Interviewer: This site on XisI, a protein from the Terrabacteria group, mixes exposed hydrophobic side chains, loop backbone and acidic groups. How does a minibinder satisfy all three?

The target is: MDRLAKYRQIVRTFLMEYSKTKPINDDIEIQVLFDTEHDHYQIVDLGWDGHNRIYSCPIHLDIRDGKVWIQRNQTDELIAQELVLMGVAREDIVLGLQPPYARQFTSYGVA

The starting binder is: MDLEELIRKALKNKKKVFLKKGKYLIIVYVNDGKLKVLIIKNGEVEFIRFDDEDDLIKYVKELLKE

The two are predicted to dock like this:
Amino acid sequence: MDRLAKYRQIVRTFLMEYSKTKPINDDIEIQVLFDTEHDHYQIVDLGWDGHNRIYSCPIHLDIRDGKVWIQRNQTDELIAQELVLMGVAREDIVLGLQPPYARQFTSYGVA
Amino acid sequence: MDLEELIRKALKNKKKVFLKKGKYLIIVYVNDGKLKVLIIKNGEVEFIRFDDEDDLIKYVKELLKE
Repeated sequence: MDRLAKYRQIVRTFLMEYSKTKPINDDIEIQVLFDTEHDHYQIVDLGWDGHNRIYSCPIHLDIRDGKVWIQRNQTDELIAQELVLMGVAREDIVLGLQPPYARQFTSYGVA
Repeated sequence: MDLEELIRKALKNKKKVFLKKGKYLIIVYVNDGKLKVLIIKNGEVEFIRFDDEDDLIKYVKELLKE
């Protein structure tokens, strides 16, 4: 399995595992959205809590230029660390949720 | 089912409770035996651990009053 195919599998596996914890709410679903053509991978929680609309994207990962980009993390998951443990090289992880200048002060890739 | 019963049931069954109050999205869950409340407001995330279900429920009820 080449490196790009490996990273795609890791990203899909990570998000599938995340989605296994289901809502107790009857009117809420967790959608796992994979755009494998453009390498966009996300979770969307949506539905209703009574009269209150719920629509939220807790996690958005891209694969771009051979690297895994963490574009959004509204969870308590340490996503970058988990990706390293699953086999993504640290230099191949970009903290896209940080402005470009801040990335040089992390132990991850800069793009 | 009232809020307290819902939270206790969800924690027992290792499921998430999604609660929405105005601009707050509140998620209550258990992970690895630890009770957690995740609060999302305007893109900001706050994470709080609890050792006791009663304390967690009291906190969530107070948050929903605001």

Designer: We can compare mutants with the template, the best design so far. All structures and effects come from prediction, without experimental confirmation. Replacements are always in the binder.

Interviewer: Take A to F at position 10 and K to Y at position 16. A10 rests on target I24, while K16 hydrogen-bonds to target Y18 and lies along the loop from T21 to I24. What happens to recognition?

Designer: Predicted recognition suffers greatly, and no reliable pose emerges. A ring may not fit where alanine sat, though either replacement could be responsible.

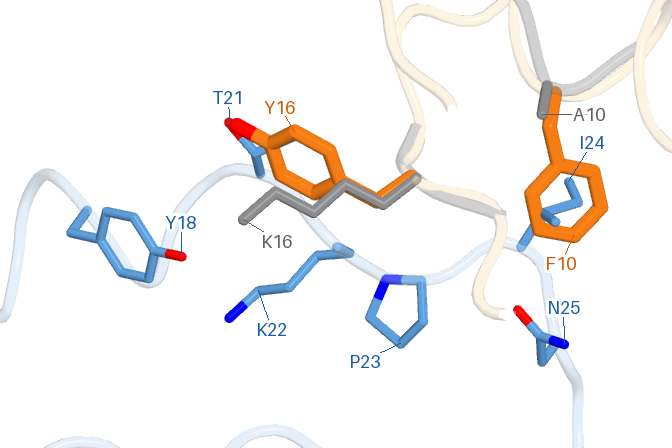
K to Y at position 16 and A to F at position 10, overlaid on the template's pose near target Y18 and I24, with old side chains gray, new ones orange and the target blue. These views use one predicted model apiece and draw its polar contacts as dashes; some don't hold up in repeat predictions, and the text doesn't count them.

Interviewer: Next, V to D at position 17 and L to M at position 38. V17 contacts target I24; L38 grazes target Q74 to D76. Stronger or weaker?

Designer: Much weaker in the prediction, again without a trustworthy pose. I suspect the cost of putting a charge against the hydrophobic target I24.

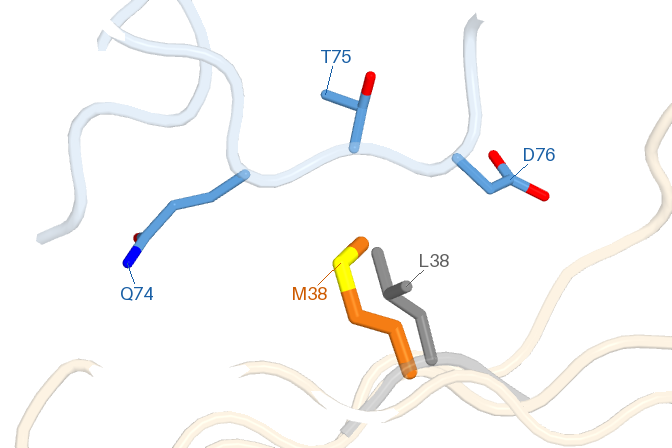
L to M at position 38, beside target Q74, T75 and D76.

Interviewer: K9 leans on target I24, and L25 on target I54. Do K to M at position 9 and L to H at position 25 strengthen binding?

Designer: No, modelled binding weakens. M9 keeps its contact, but H25 finds no stable partner, perhaps because histidine matches a hydrocarbon surface poorly.

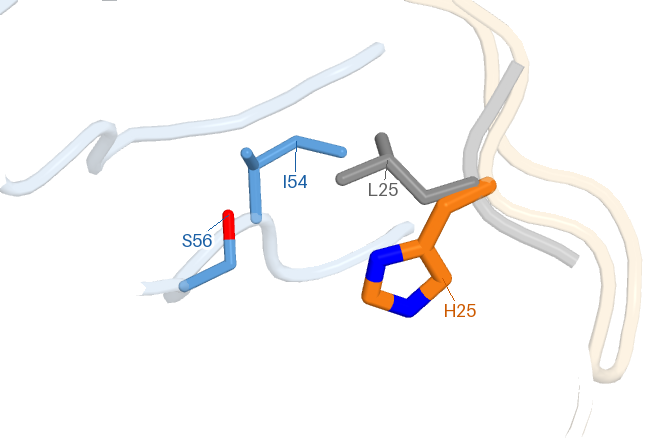
L to H at position 25, near target I54 and S56.

Interviewer: Neither N13 nor N31 steadily touches the target. With N to E at position 13 and N to K at position 31, is binding tighter?

Designer: Yes, it is predicted to be tighter, and this becomes the template. K31 forms salt bridges with target D76 and E77 and hydrogen-bonds to the D76 backbone. E13 only brushes target I24, so complementary charge at 31 seems the likelier cause.

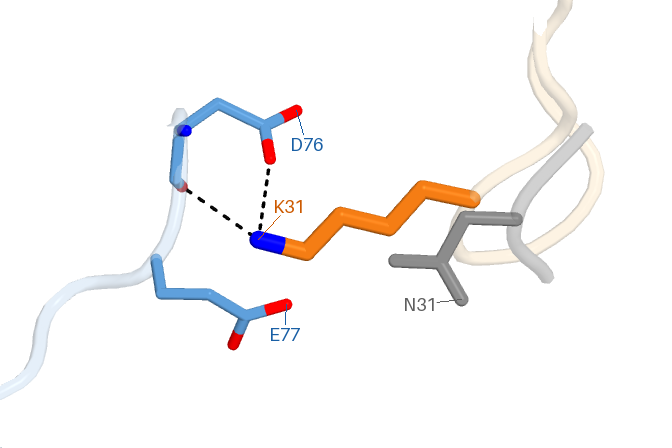
N to K at position 31, beside target D76 and E77.

Interviewer: Now L to I at position 25, against target I54, and K to M at position 31, against those acids. Does affinity rise or fall?

Designer: It is expected to fall. M31 cannot form salt bridges, and I25 leaves target I54, merely skimming S56. Both losses could matter.

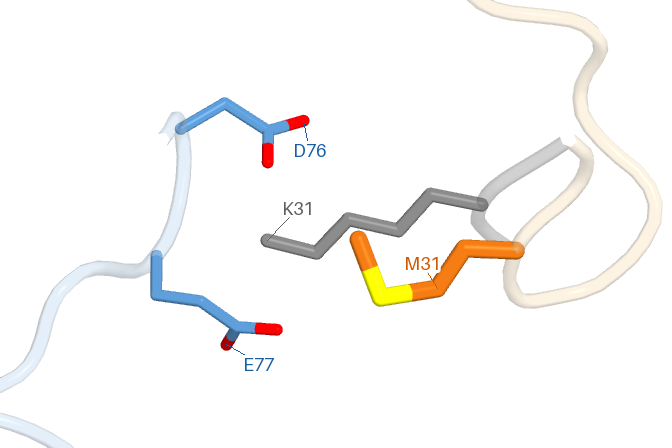
K to M at position 31, near target D76 and E77.

Interviewer: Do A to S at position 10 and L to A at position 25, on target I24 and I54 respectively, help or harm?

Designer: They harm predicted binding severely. S10 still meets target I24, but brings a hydroxyl to a greasy surface. A25 is probably too short to reach target I54.

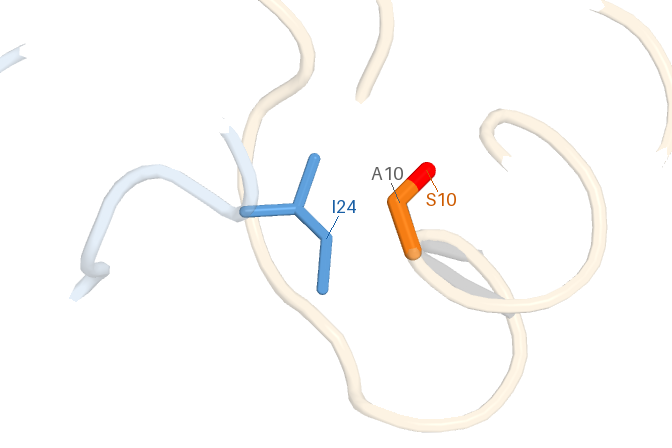
A to S at position 10, against target I24.

Interviewer: K16 follows the target loop, and L19 grazes target D49. How do K to R at position 16 and L to R at position 19 affect recognition?

Designer: Predicted recognition looks essentially the same, so the template stays. R16 adds a hydrogen bond to the target T21 backbone, and R19 remains peripheral. L25 loses target I54 without evident net cost.

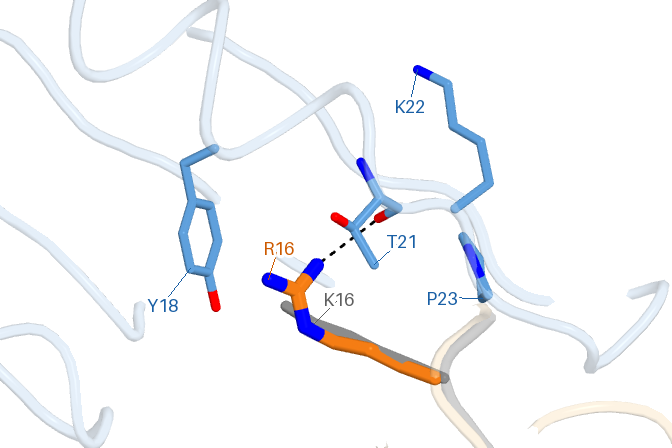
K to R at position 16, along target Y18 and T21 to P23.

Interviewer: Consider A to G at position 10, on target I24, and K to R at position 15, on target K22 to I24. Stronger or weaker?

Designer: Neither; they are computed to be about equal. G10 hardly reaches target I24, while R15 hydrogen-bonds to the target P23 backbone. Either a small residue suffices at 10, or the effects cancel.

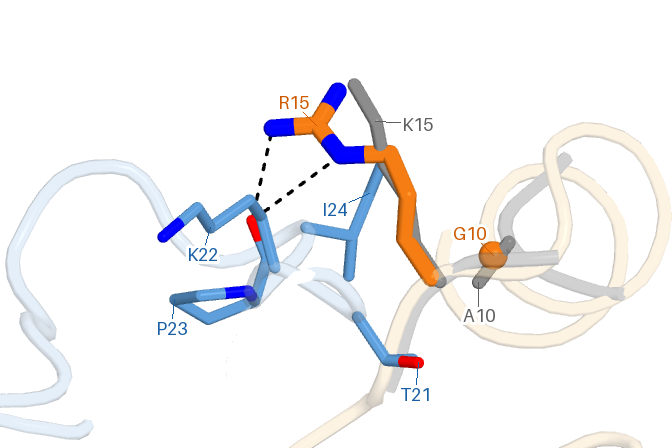
K to R at position 15 and A to G at position 10, along target T21 to I24.

Interviewer: F18 lies against target P23, I28 and D45, and K31 pairs with the acids. Do F to E at position 18 and K to F at position 31 strengthen binding?

Designer: No, predicted binding drops sharply, with no dependable pose. Glutamate probably forfeits hydrophobic packing and repels target D45, while position 31 loses its charge.

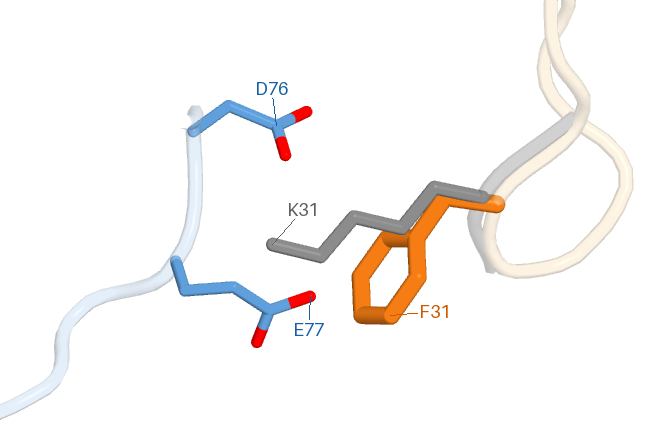
K to F at position 31, overlaid on the template's pose near target D76 and E77.

Interviewer: What about K to R at position 16, along the target loop, with L to R at position 38, which grazes target Q74 and T75? Any tighter?

Designer: Yes, modelled binding tightens, giving a new template. R16 hydrogen-bonds to the backbone of target Y18 and T21. R38 bonds to target Y18 and the Q74 backbone, plausibly linking two parts of the site. F18 also reaches target I30, although K31 gives up its salt bridges and only lies against the acids.

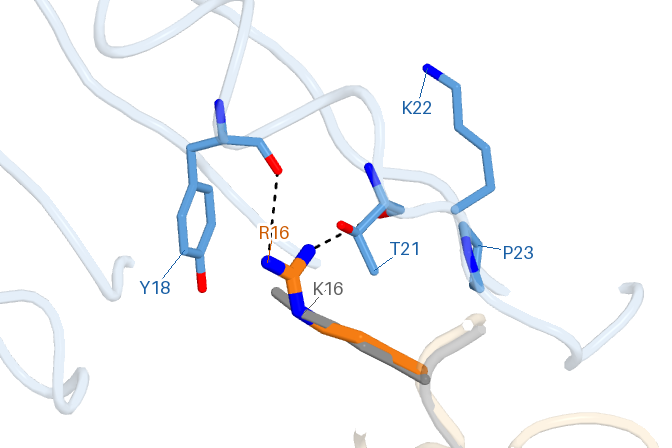
K to R at position 16, beside target Y18 and T21 to P23.

Interviewer: V17 touches target I24. K20 bonds through its backbone to target D49 and N52 and rests on I54. Do V to I at position 17 and K to R at position 20 gain or lose affinity?

Designer: They are predicted to lose it. The contacts persist, and R20 even adds a hydrogen bond to the target R53 backbone, so they don't explain the loss.

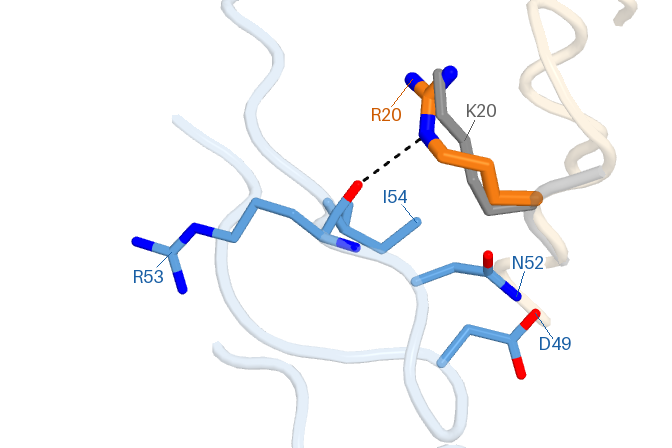
K to R at position 20, among target D49 and N52 to I54.

Interviewer: K31 lies on target D76 and E77, and F47 on target T75 and D76. Do K to I at position 31 and F to Y at position 47 help or harm?

Designer: They do considerable harm in the model. Y47 gains a hydrogen bond to the target T75 backbone, but I31 scarcely reaches the acids, and both arginines lose their bonds to target Y18. Removing positive charge may contribute.

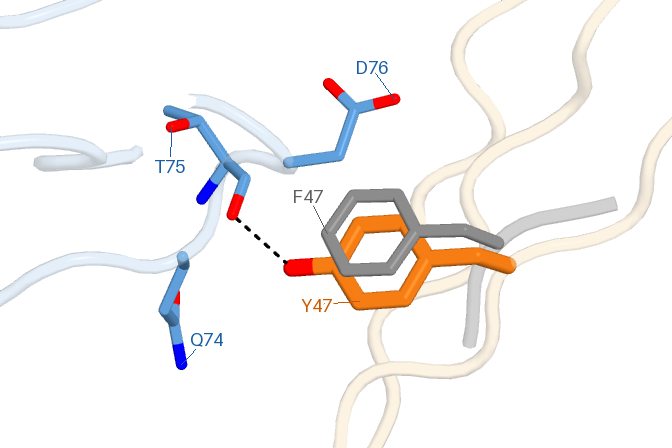
F to Y at position 47, beside target Q74 to D76.

Interviewer: A10 meets target I24, and Y29 hydrogen-bonds to and rests on target D76. How does recognition respond to A to I at position 10 and Y to H at position 29?

Designer: Predicted recognition suffers badly. H29 keeps the bond but not the packing, and K31 leaves the acids. I10 still touches target I24, though its bulk may shift the binder.

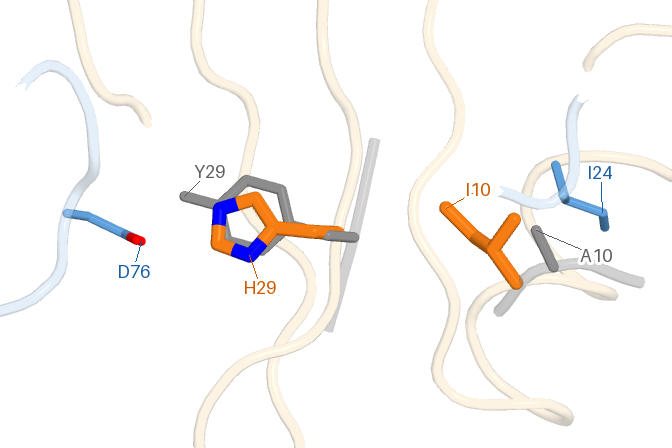
Y to H at position 29 and A to I at position 10, with target D76 and I24.

Interviewer: Then L to I at position 19, at the edge of target D49, and R to T at position 38, which bonds to target Y18 and Q74. Stronger or weaker?

Designer: About equal, by prediction. I19 stays peripheral and T38 loses those bonds, while I40 and F47 settle on target Q74, possibly compensating. So R38 doesn't look indispensable.

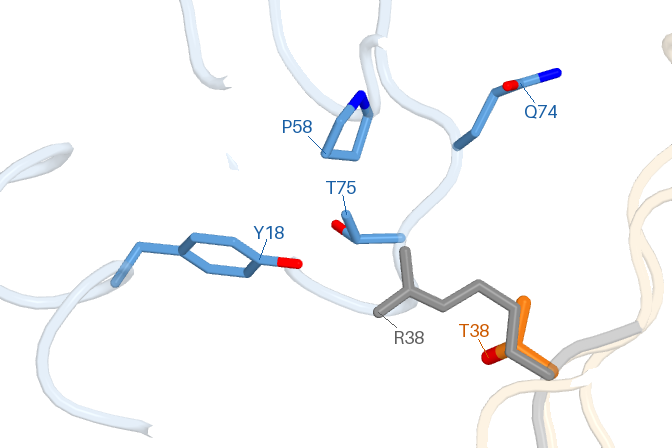
R to T at position 38, near target Y18, P58, Q74 and T75.

Interviewer: R16 bonds to target Y18 and T21, and F47 covers target T75 and D76. Do R to T at position 16 and F to A at position 47 strengthen binding?

Designer: No, computed binding weakens. T16 keeps only its backbone bonds to target K22 and I24, and A47 loses target T75. The smaller side chains probably cover too little surface.

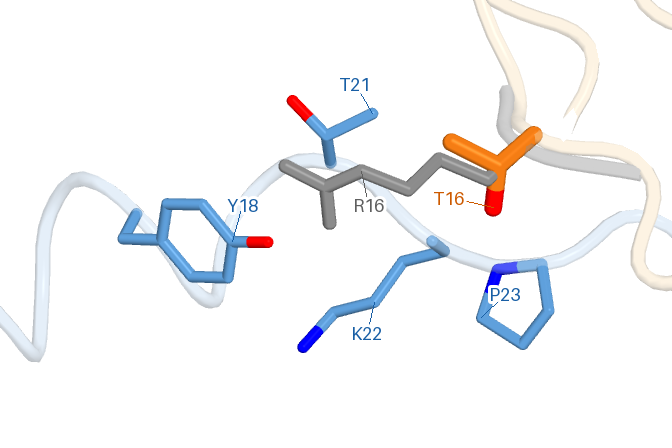
R to T at position 16, along target Y18 and T21 to P23.

Interviewer: With L to F at position 6, on target I24, and R to Y at position 16, on target Y18 and T21, is binding tighter?

Designer: No, predicted binding is essentially unchanged. F6 extends to target N25, while Y16 retains the backbone bonds and lies on target T21 and I30. Tyrosine seems acceptable here, which points toward F10 as the first mutant's problem.

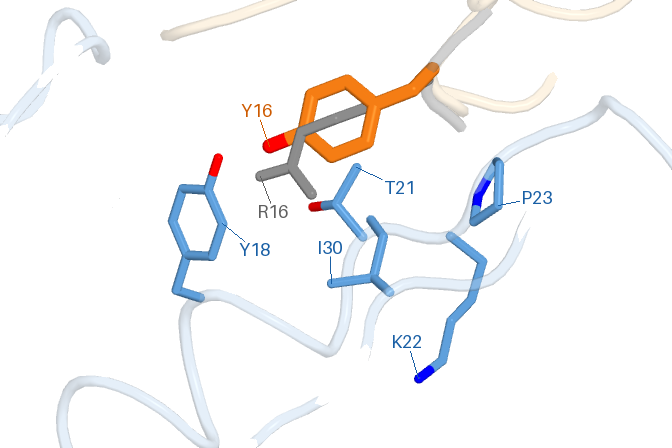
R to Y at position 16, near target Y18, T21 and I30.

Interviewer: Which design comes out best?

Designer: The template carrying E13, R16, K31 and R38, predicted to bind far better than the start, with a confidently modelled interface: MDLEELIRKALKEKKRVFLKKGKYLIIVYVKDGKLKVRIIKNGEVEFIRFDDEDDLIKYVKELLKE

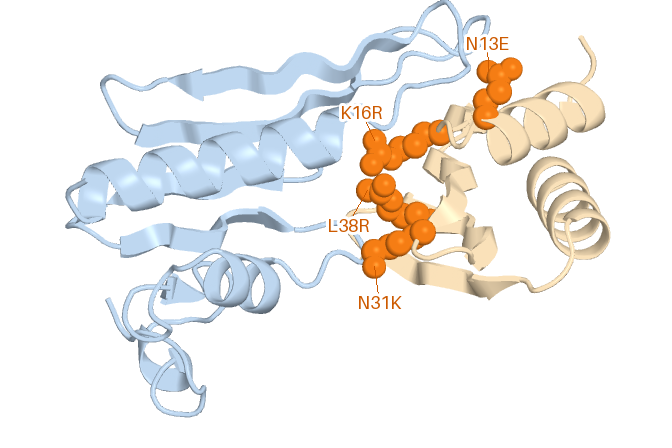
The final complex, with the target pale blue, the binder pale orange and the changed side chains as orange spheres.

Interviewer: So what does this target want?

Designer: The predictions favor a snug, largely nonpolar seat for target I24, built from binder positions 6, 9, 10, 15 and 17, with alanine or glycine at 10 and valine at 17. Backbone hydrogen bonds from binder 16, 18 and 20 hold the target's loops, and 16 does best with a large side chain. They also favor F18 on target P23, I28 and I30, and L25 near target I54.

Around target Q74 to E77, they favor lysines at binder 31 and 36 and aromatic rings at 29 and 47, with arginine useful but replaceable at 38. They argue against bulk at 10, acids at 17 or 18, and hydrophobic residues at 31. Because the replacements come in pairs, each preference remains an inference.